Engineer: The surface this minibinder covers is mostly helical, with some adjoining loop, on a Dps-family ferritin from Frankiaceae.

Target: MSTVRSPLSDEARTTTGEALQAAVVELIDLSLLAKQLHWNVIGHSFRSVHKQLDEVVDVTRAYTDTLAERSVAIGCNPDGQSHTVTTRSPLRGVESGYLPDEKVVRIMTDLLGETSQHMRAHMATTEKADPVTQDVFINLLQEIEEQHWMFQAMS

Starting binder: MKYSKEELEEMMEDVLREMKEQLEIYDDAYDNGEIDEDEFDALFEELKAEFFKEMRALQDELEKFEQ

Computed backbone of the complex, before any changes:
Amino acid sequence: MSTVRSPLSDEARTTTGEALQAAVVELIDLSLLAKQLHWNVIGHSFRSVHKQLDEVVDVTRAYTDTLAERSVAIGCNPDGQSHTVTTRSPLRGVESGYLPDEKVVRIMTDLLGETSQHMRAHMATTEKADPVTQDVFINLLQEIEEQHWMFQAMS
Amino acid sequence: MKYSKEELEEMMEDVLREMKEQLEIYDDAYDNGEIDEDEFDALFEELKAEFFKEMRALQDELEKFEQ
């Protein structure tokens, strides 16, 4: 239930709100996966990989908040509860325990590639419905692409 | 077009390789005690800034072949 009046038509608000909700869920999950890998990485490249994983956490958490606040601003109600994330995230989990840095880099490269594709789709979906939200997705995509390049370089 | 698609892709691979090589140098320097955590972090951020600039420029050129 939202107490904020939507600045958009009902159709545009629904389209935009659904893209924002999907992205909030995915970024929460990606932040959890990146932090999980951060705690458990071992190997020769530990320092750089360990630090870069926390950069992913920082980016994803910052944009989770940005997307959620945009959702409220257009009259929607974001849902970031752990149950919702577990049920709705499109991302696969990672295996438990210590992981070699080469494997961590491969896993994170794949996750960032998938998230990049999903955010590009949200960018396209919101173009007509709410260009202000599309601009948020454009900025997010640029940040995700940079993280993706970093992990490709570490491969 | 100043470079072909294939040349731009090769340039991107070269930038990725150079980044990996430089990271290994910094990782080794840290492990050997030649630089501390704060020095590593500063070098890493400087390296990343240049890397992103080069990759972004090459990606922008590559996207012209997608149109």
């Amino acid at each position: 239930m939202s107490t904020v009046r939507s600045p958009l038509s009902d159709e545009a608000r629904t389209t935009t709100g659904e893209a924002l909700q999907a992205a909030v869920v995915e970024l929460i999950d990606l932040s959890l996966l990146a932090k999980q890998l951060h705690w458990n990485v071992i190997g020769h490249s530990f320092r750089s990989v360990h630090k870069q994983l926390d950069e992913v956490v920082d980016v994803t958490r910052a944009y989770t908040d940005t997307l959620a606040e945009r959702s409220v601003a257009i009259g929607c109600n974001p849902d970031g509860q752990s149950h919702t994330v577990t049920t709705r995230s499109p991302l696969r989990g990672v295996e438990s325990g210590y992981l070699p840095d080469e494997k961590v880099v491969r896993i994170m490269t794949d996750l960032l590639g998938e998230t990049s594709q999903h955010m590009r789709a949200h960018m396209a979906t919101t173009e007509k419905a709410d260009p202000v939200t599309q601009d948020v997705f454009i900025n997010l995509l640029q940040e995700i692409e940079e993280q993706h390049w970093m992990f490709q370089a570490m491969s | 077009m100043k470079y072909s698609k294939e040349e731009l892709e090769e340039m991107m691979e070269d930038v990725l390789r150079e980044m990996k090589e430089q990271l290994e140098i910094y990782d080794d320097a840290y492990d050997n005690g030649e630089i501390d955590e704060d020095e590593f972090d500063a070098l890493f951020e400087e390296l990343k800034a240049e890397f992103f600039k080069e990759m972004r420029a090459l990606q922008d050129e590559l996207e012209k072949f997608e149109q």

Analyst: The binder's two helices lie across two target stretches, a largely polar one from H44 to E55 and one from Q142 to S155 that includes hydrophobic W149, M150, A153 and M154. All structures and binding effects here are computed, not measured, and may be mistaken.

Engineer: With the starting binder as the template, which way does L16I/K20Y/Y30F/E37F shift affinity?

Analyst: Sharply downward, the prediction says. In the template, L16 rests against target Q152 and A153, K20 hydrogen-bonds to the target's S155 backbone, and Y30 and E37 meet target R47, E37 through a salt bridge. The variant has no reliable placement, so the cause stays open.

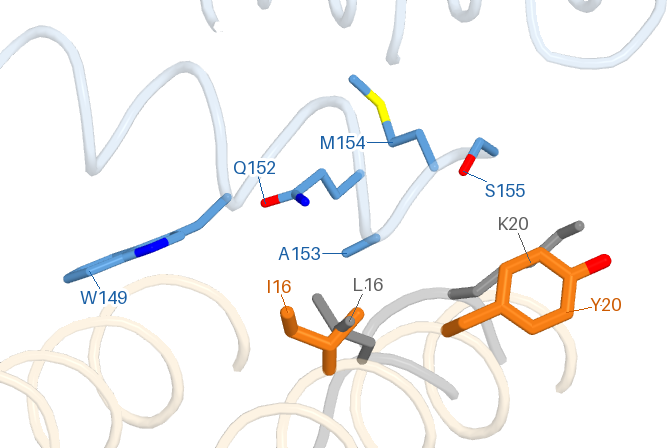
K20Y and L16I near target Q152, A153 and S155, with old side chains gray, new ones orange and target residues blue. The close-ups each come from a single predicted structure, whose polar contacts are dashed; the text goes by what most predictions agree on, which may be fewer bonds.

Engineer: Would I regret ordering L16W/D27E/D41K/F52L?

Analyst: Probably; predicted binding gets much worse. The model cannot settle on a binding mode. D41K replaces a salt bridge to target R47 with a positive charge near both R47 and K51, so repulsion is plausible, though the other mutations could contribute.

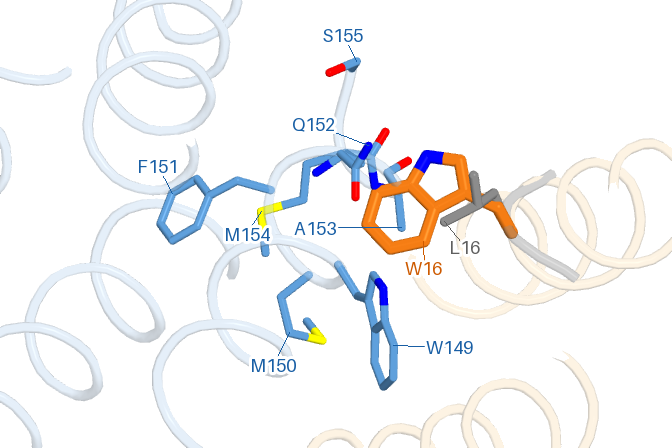
L16W near target W149, Q152 and A153, with the variant overlaid on the template's pose.

Engineer: Would you expect D27K/F51R to loosen the hold?

Analyst: Yes, it is predicted to loosen greatly. Binder D27 gives up its hydrogen bond to target S48, and the lysine leans on target H44 instead. Binder F51 lies against target W149, M150 and A153, whereas arginine makes no lasting contact. That hydrophobic patch probably suits a charged group poorly.

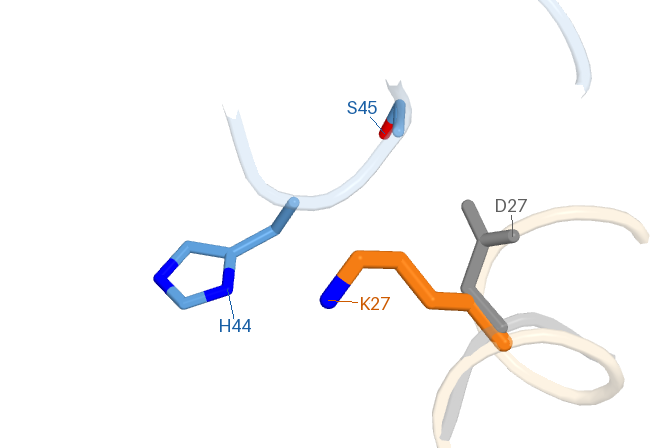
D27K near target H44 and S45, with the old binder overlaid on the new pose.

Engineer: How does E37L/K48L alter recognition?

Analyst: Modelled recognition worsens severely. Leucines cannot reproduce binder E37's salt bridge to target R47, or binder K48's bonds to target Q52 and E55. Without a dependable structure, I can't tell which change matters.

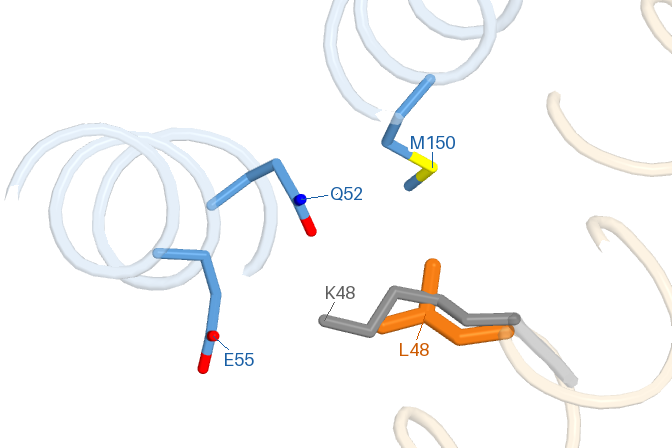
K48L near target Q52, E55 and M150.

Engineer: Predict the direction for F40E/F44N/F52R/M55N.

Analyst: Downward; affinity likely drops a long way. In the template, F40 covers target R47 and S48, F44 reaches across to target M150 and M154, F52 meets target E146 and M150, and M55 touches target W149. Making them all polar presumably strips away the hydrophobic face, and no convincing complex emerges.

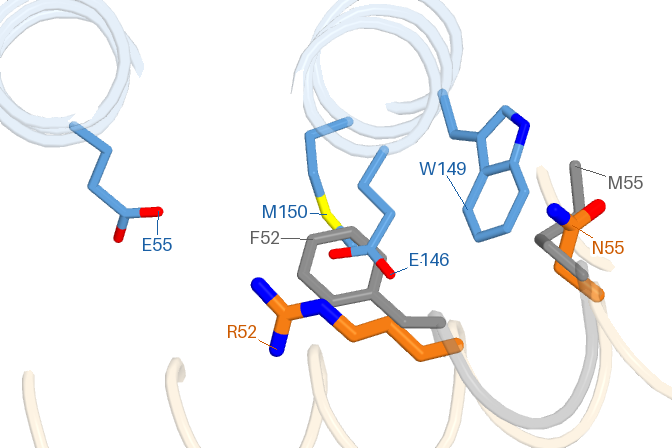
F52R and M55N near target E146, W149 and M150.

Engineer: Is E45R/F51M an order I'd regret?

Analyst: Probably; computed binding gets worse. Binder E45 sits near the like charge of target E55, but arginine finds no stable partner. Binder M51 still touches target W149 and M150 while losing A153, suggesting it fills the patch less well than a ring. Binder D41 and F44 also stop resting against target K51.

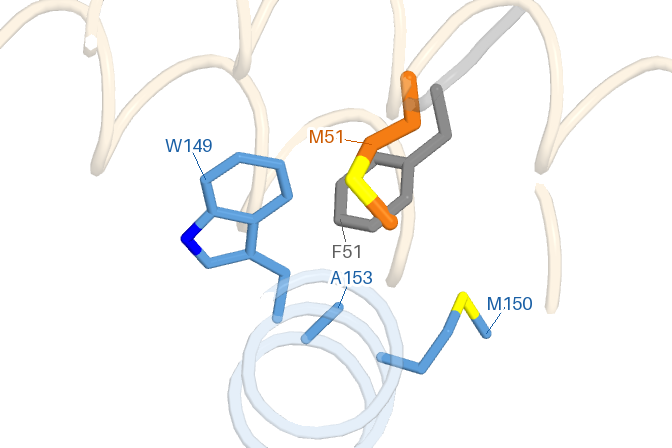
F51M near target W149, M150 and A153.

Engineer: Does K48Q/F51Y loosen the hold?

Analyst: Yes, in the model it does. Binder Q48 hydrogen-bonds to target Q52 and E55, though the salt bridge goes. Binder Y51 keeps phenylalanine's neighbours and adds a hydrogen bond to the target's W149 backbone. The contacts don't readily explain the decline.

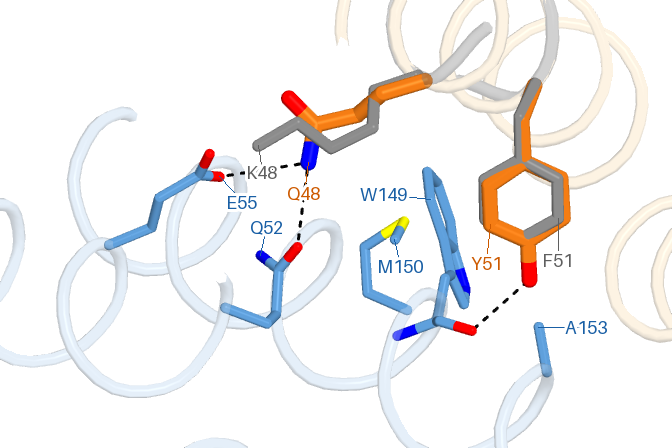
K48Q and F51Y near target Q52, E55, W149, M150 and A153.

Engineer: What does K48V/R56F do to recognition?

Analyst: It is predicted to worsen greatly. Binder V48 retains only target M150. Binder R56 forms salt bridges with target E145 and E146 and a hydrogen bond to the Q142 backbone, while phenylalanine just lies against E146 and W149. Losing polar bonds at both positions together may be the cost.

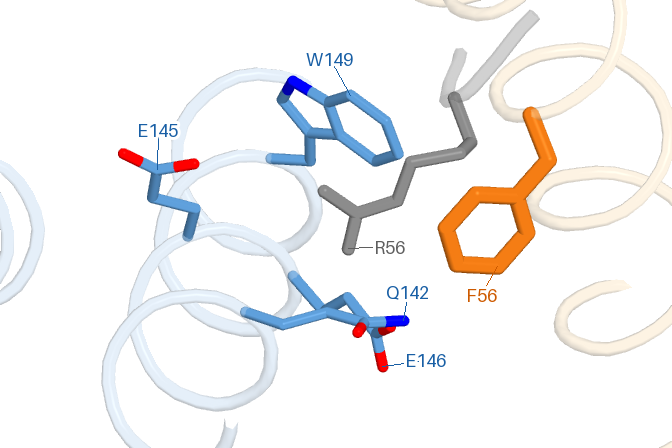
R56F near target Q142, E145, E146 and W149.

Engineer: Where does M12D/D28F/K48M/F52Y send affinity?

Analyst: Likely far downward. Binder M12 loses its faint touch on target W149, D28 loses its hydrogen bond to target H44, and M48 merely leans on target E55. Binder Y52 adds hydrogen bonds to target Q52 and Q147, yet these don't rescue the combination.

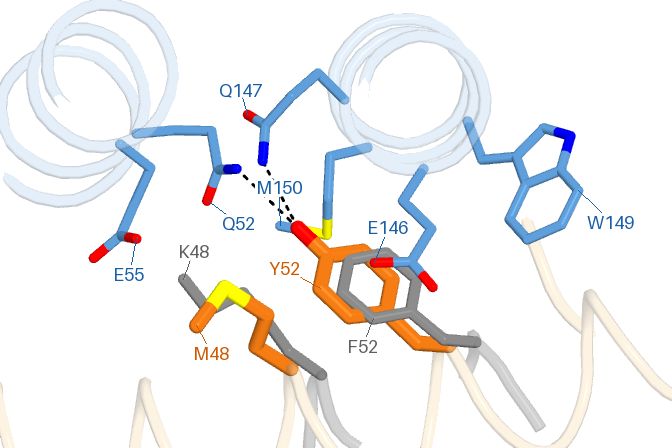
F52Y and K48M near target Q52, E55, E146, Q147 and M150.

Engineer: Would I regret D31E/F52H?

Analyst: Not really; predicted binding is about unchanged. The longer binder E31 rests on target H44, which aspartate only grazes. Binder H52 keeps target E146 and M150 as neighbours, so this position seems to tolerate a more polar ring.

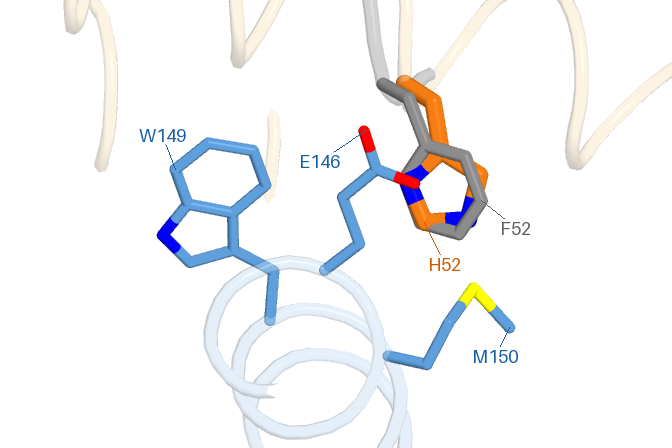
F52H near target E146, W149 and M150.

Engineer: Should K20W/D28Q/D31Y/F40G loosen the hold?

Analyst: Yes, the computed hold weakens. Binder W20 trades the bond to target S155 for contact with A153 and M154. Binder Q28 lets go of target H44, while Y31 bonds to the target's R47 backbone. Glycine leaves the area F40 covers on target R47 and S48 nearly bare, a plausible but unisolated cause.

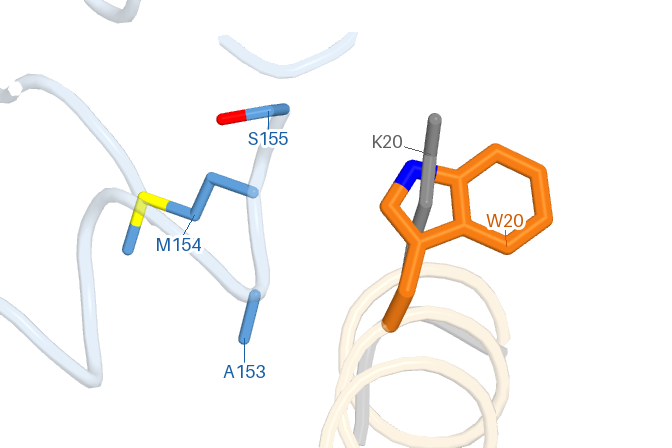
K20W near target A153, M154 and S155.

Engineer: How does D27E/Q59L affect recognition?

Analyst: Predicted recognition worsens. Binder E27 keeps the hydrogen bond to target S48 and adds one to its backbone, and L59 stays on target W149. However, salt bridges from binder D41 to target R47 and binder R56 to target E145 disappear. Local gains may come at the expense of fit elsewhere.

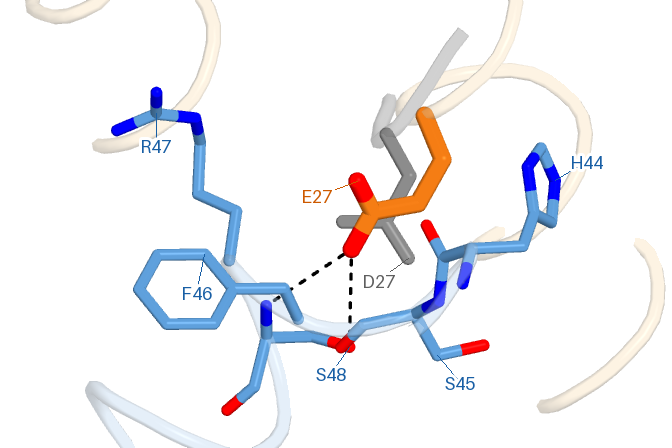
D27E near target S45, R47 and S48.

Engineer: Which direction for L16K/R56W?

Analyst: Upward; affinity likely rises, and this becomes the template. Binder K16 stays against target Q152 and A153 and adds a hydrogen bond to Q152. Binder W56 gives up arginine's salt bridges but lies against target Q142, E146 and W149, hydrogen-bonding to E146. Both side chains combine a nonpolar body with a hydrogen-bond donor, which the earlier F56 lacks. That may suit these partly polar edges, though the credit belongs to the pair.

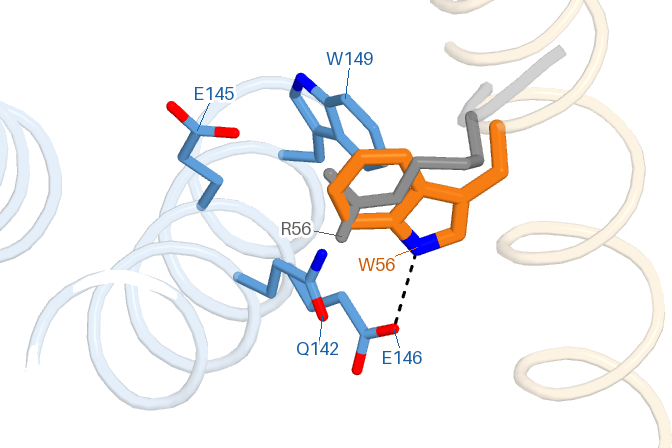
R56W near target Q142, E145, E146 and W149.

Engineer: On that template, would I regret D28S/E37D?

Analyst: Not really; modelled binding stays about the same. Binder D37 remains against target R47. Binder S28 drops the hydrogen bond to target H44, while binder D27 gains contact with target S45 and a bond to the S48 backbone, perhaps compensating.

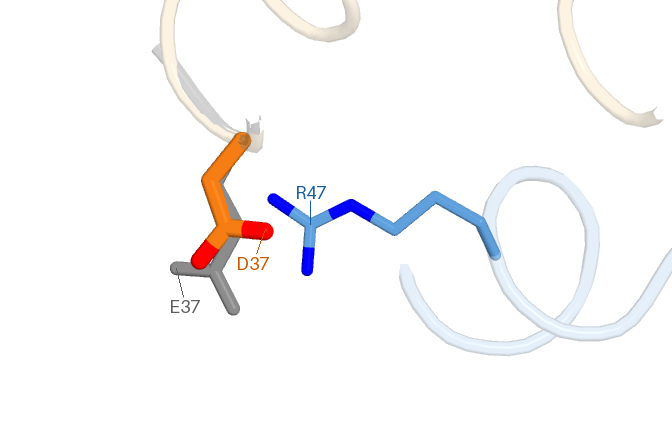
E37D near target R47.

Engineer: Would K5P/E18S/K48A/F52L loosen the hold?

Analyst: No, the predicted hold is roughly unchanged. Binder positions 5 and 18 have no lasting target contact either way, and L52 preserves contact with target E146 and M150. Binder A48 keeps target M150 but loses the bonds to Q52 and E55. Those bonds appear dispensable here, so their loss alone is a doubtful explanation for the earlier results at position 48.

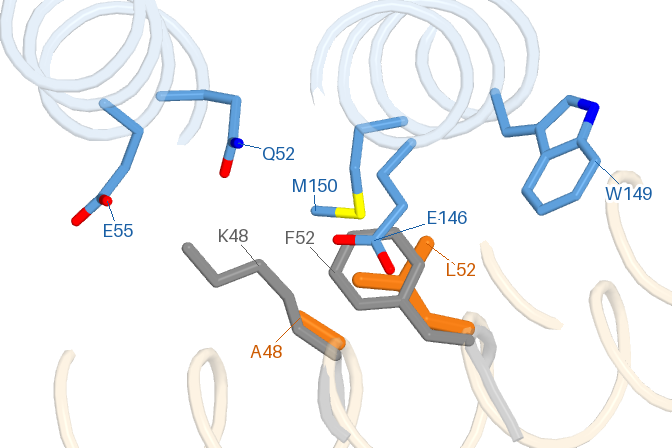
F52L and K48A near target Q52, E55, E146 and M150.

Engineer: How does recognition respond to L23N/E37A/D41Q/F51L?

Analyst: It deteriorates badly in the prediction, with no trustworthy docking. The variant removes both acids facing target R47, makes binder L23 polar beside target S48 and M154, and takes away the ring over target W149, M150 and A153. Any of these could hurt.

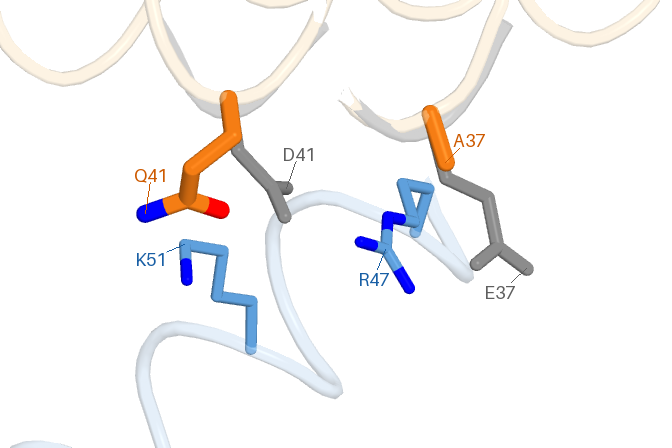
D41Q and E37A near target R47 and K51, with the variant overlaid on the template's pose.

Engineer: Predict the shift for M19L/D28S/E37D/K48A.

Analyst: Upward; expected affinity rises, making this the template. Binder L19 touches target A153 as well as M150, and D37 forms a salt bridge with target R47. Binder S28 and A48 shed their predecessors' polar bonds, while D27 engages target S45 and S48 more fully. Since D28S/E37D alone is about neutral, the gain seems to need M19L, K48A or both, perhaps through a closer fit around target M150.

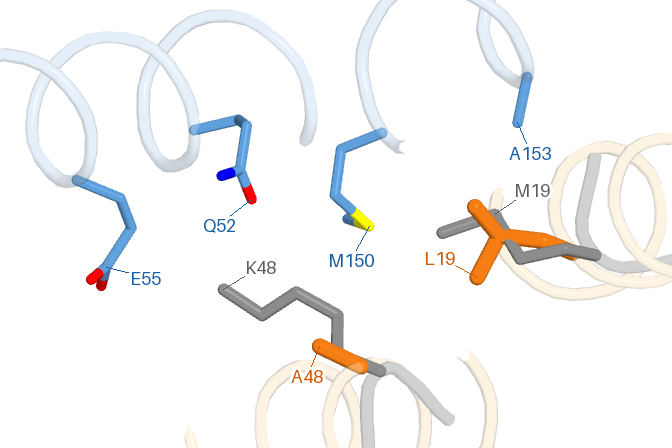
K48A and M19L near target Q52, E55, M150 and A153.

Engineer: Would I regret adding E46A/F65H?

Analyst: Not really; predicted binding is essentially unchanged, and the template stays. Both positions are on the binder's second helix, and neither engages the target steadily before or after.

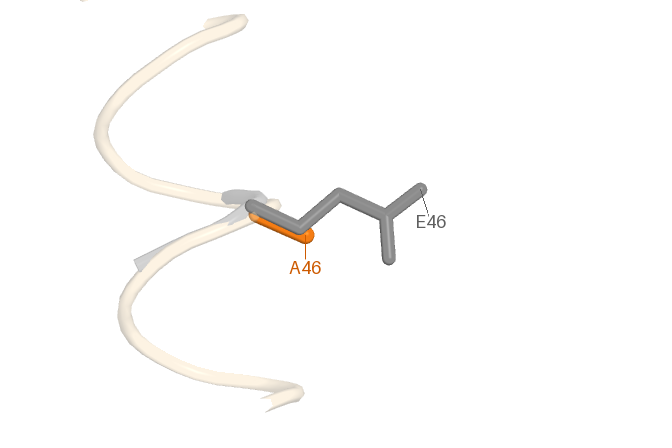
E46A, with no target residue near enough to be drawn.

Engineer: Which design comes out best, and what does this target want?

Analyst: The one carrying L16K/M19L/D28S/E37D/K48A/R56W, which has a confidently modelled interface and is predicted to bind better than the start.

Final binder: MKYSKEELEEMMEDVKRELKEQLEIYDSAYDNGEIDDDEFDALFEELAAEFFKEMWALQDELEKFEQ

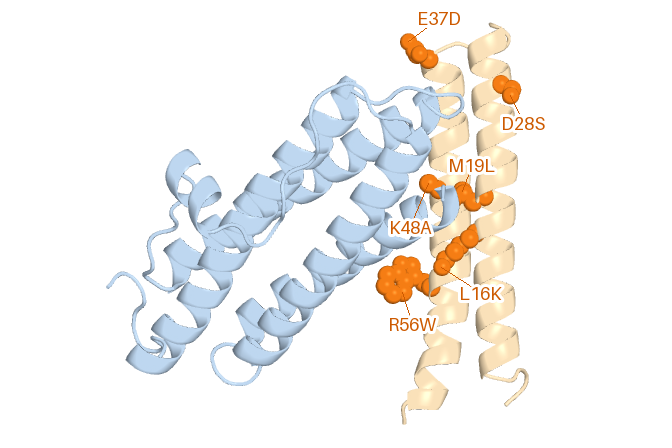
The final complex, with the target pale blue, the binder pale orange and side chains that differ from the start as orange spheres.

Analyst: The predictions favor a hydrophobic centre over target W149, M150, A153 and M154, supplied by binder L19, L23, F44, F51 and M55, with F40 extending it toward target R47. Every variant replacing binder F51 fares worse, though always with other mutations. Position 52 tolerates histidine or leucine, and alanine suffices at 48.

Around that centre, they favor acids at binder 37 and 41 facing target R47 and K51, aspartate at 27 for target S48, and side chains that both lie against the surface and donate a hydrogen bond: K16 at target Q152, K20 at target S155 and W56 at target E146. They argue against putting charged or strongly polar residues in the centre, removing the acids beside target R47, or judging a mutation by its new hydrogen bonds alone.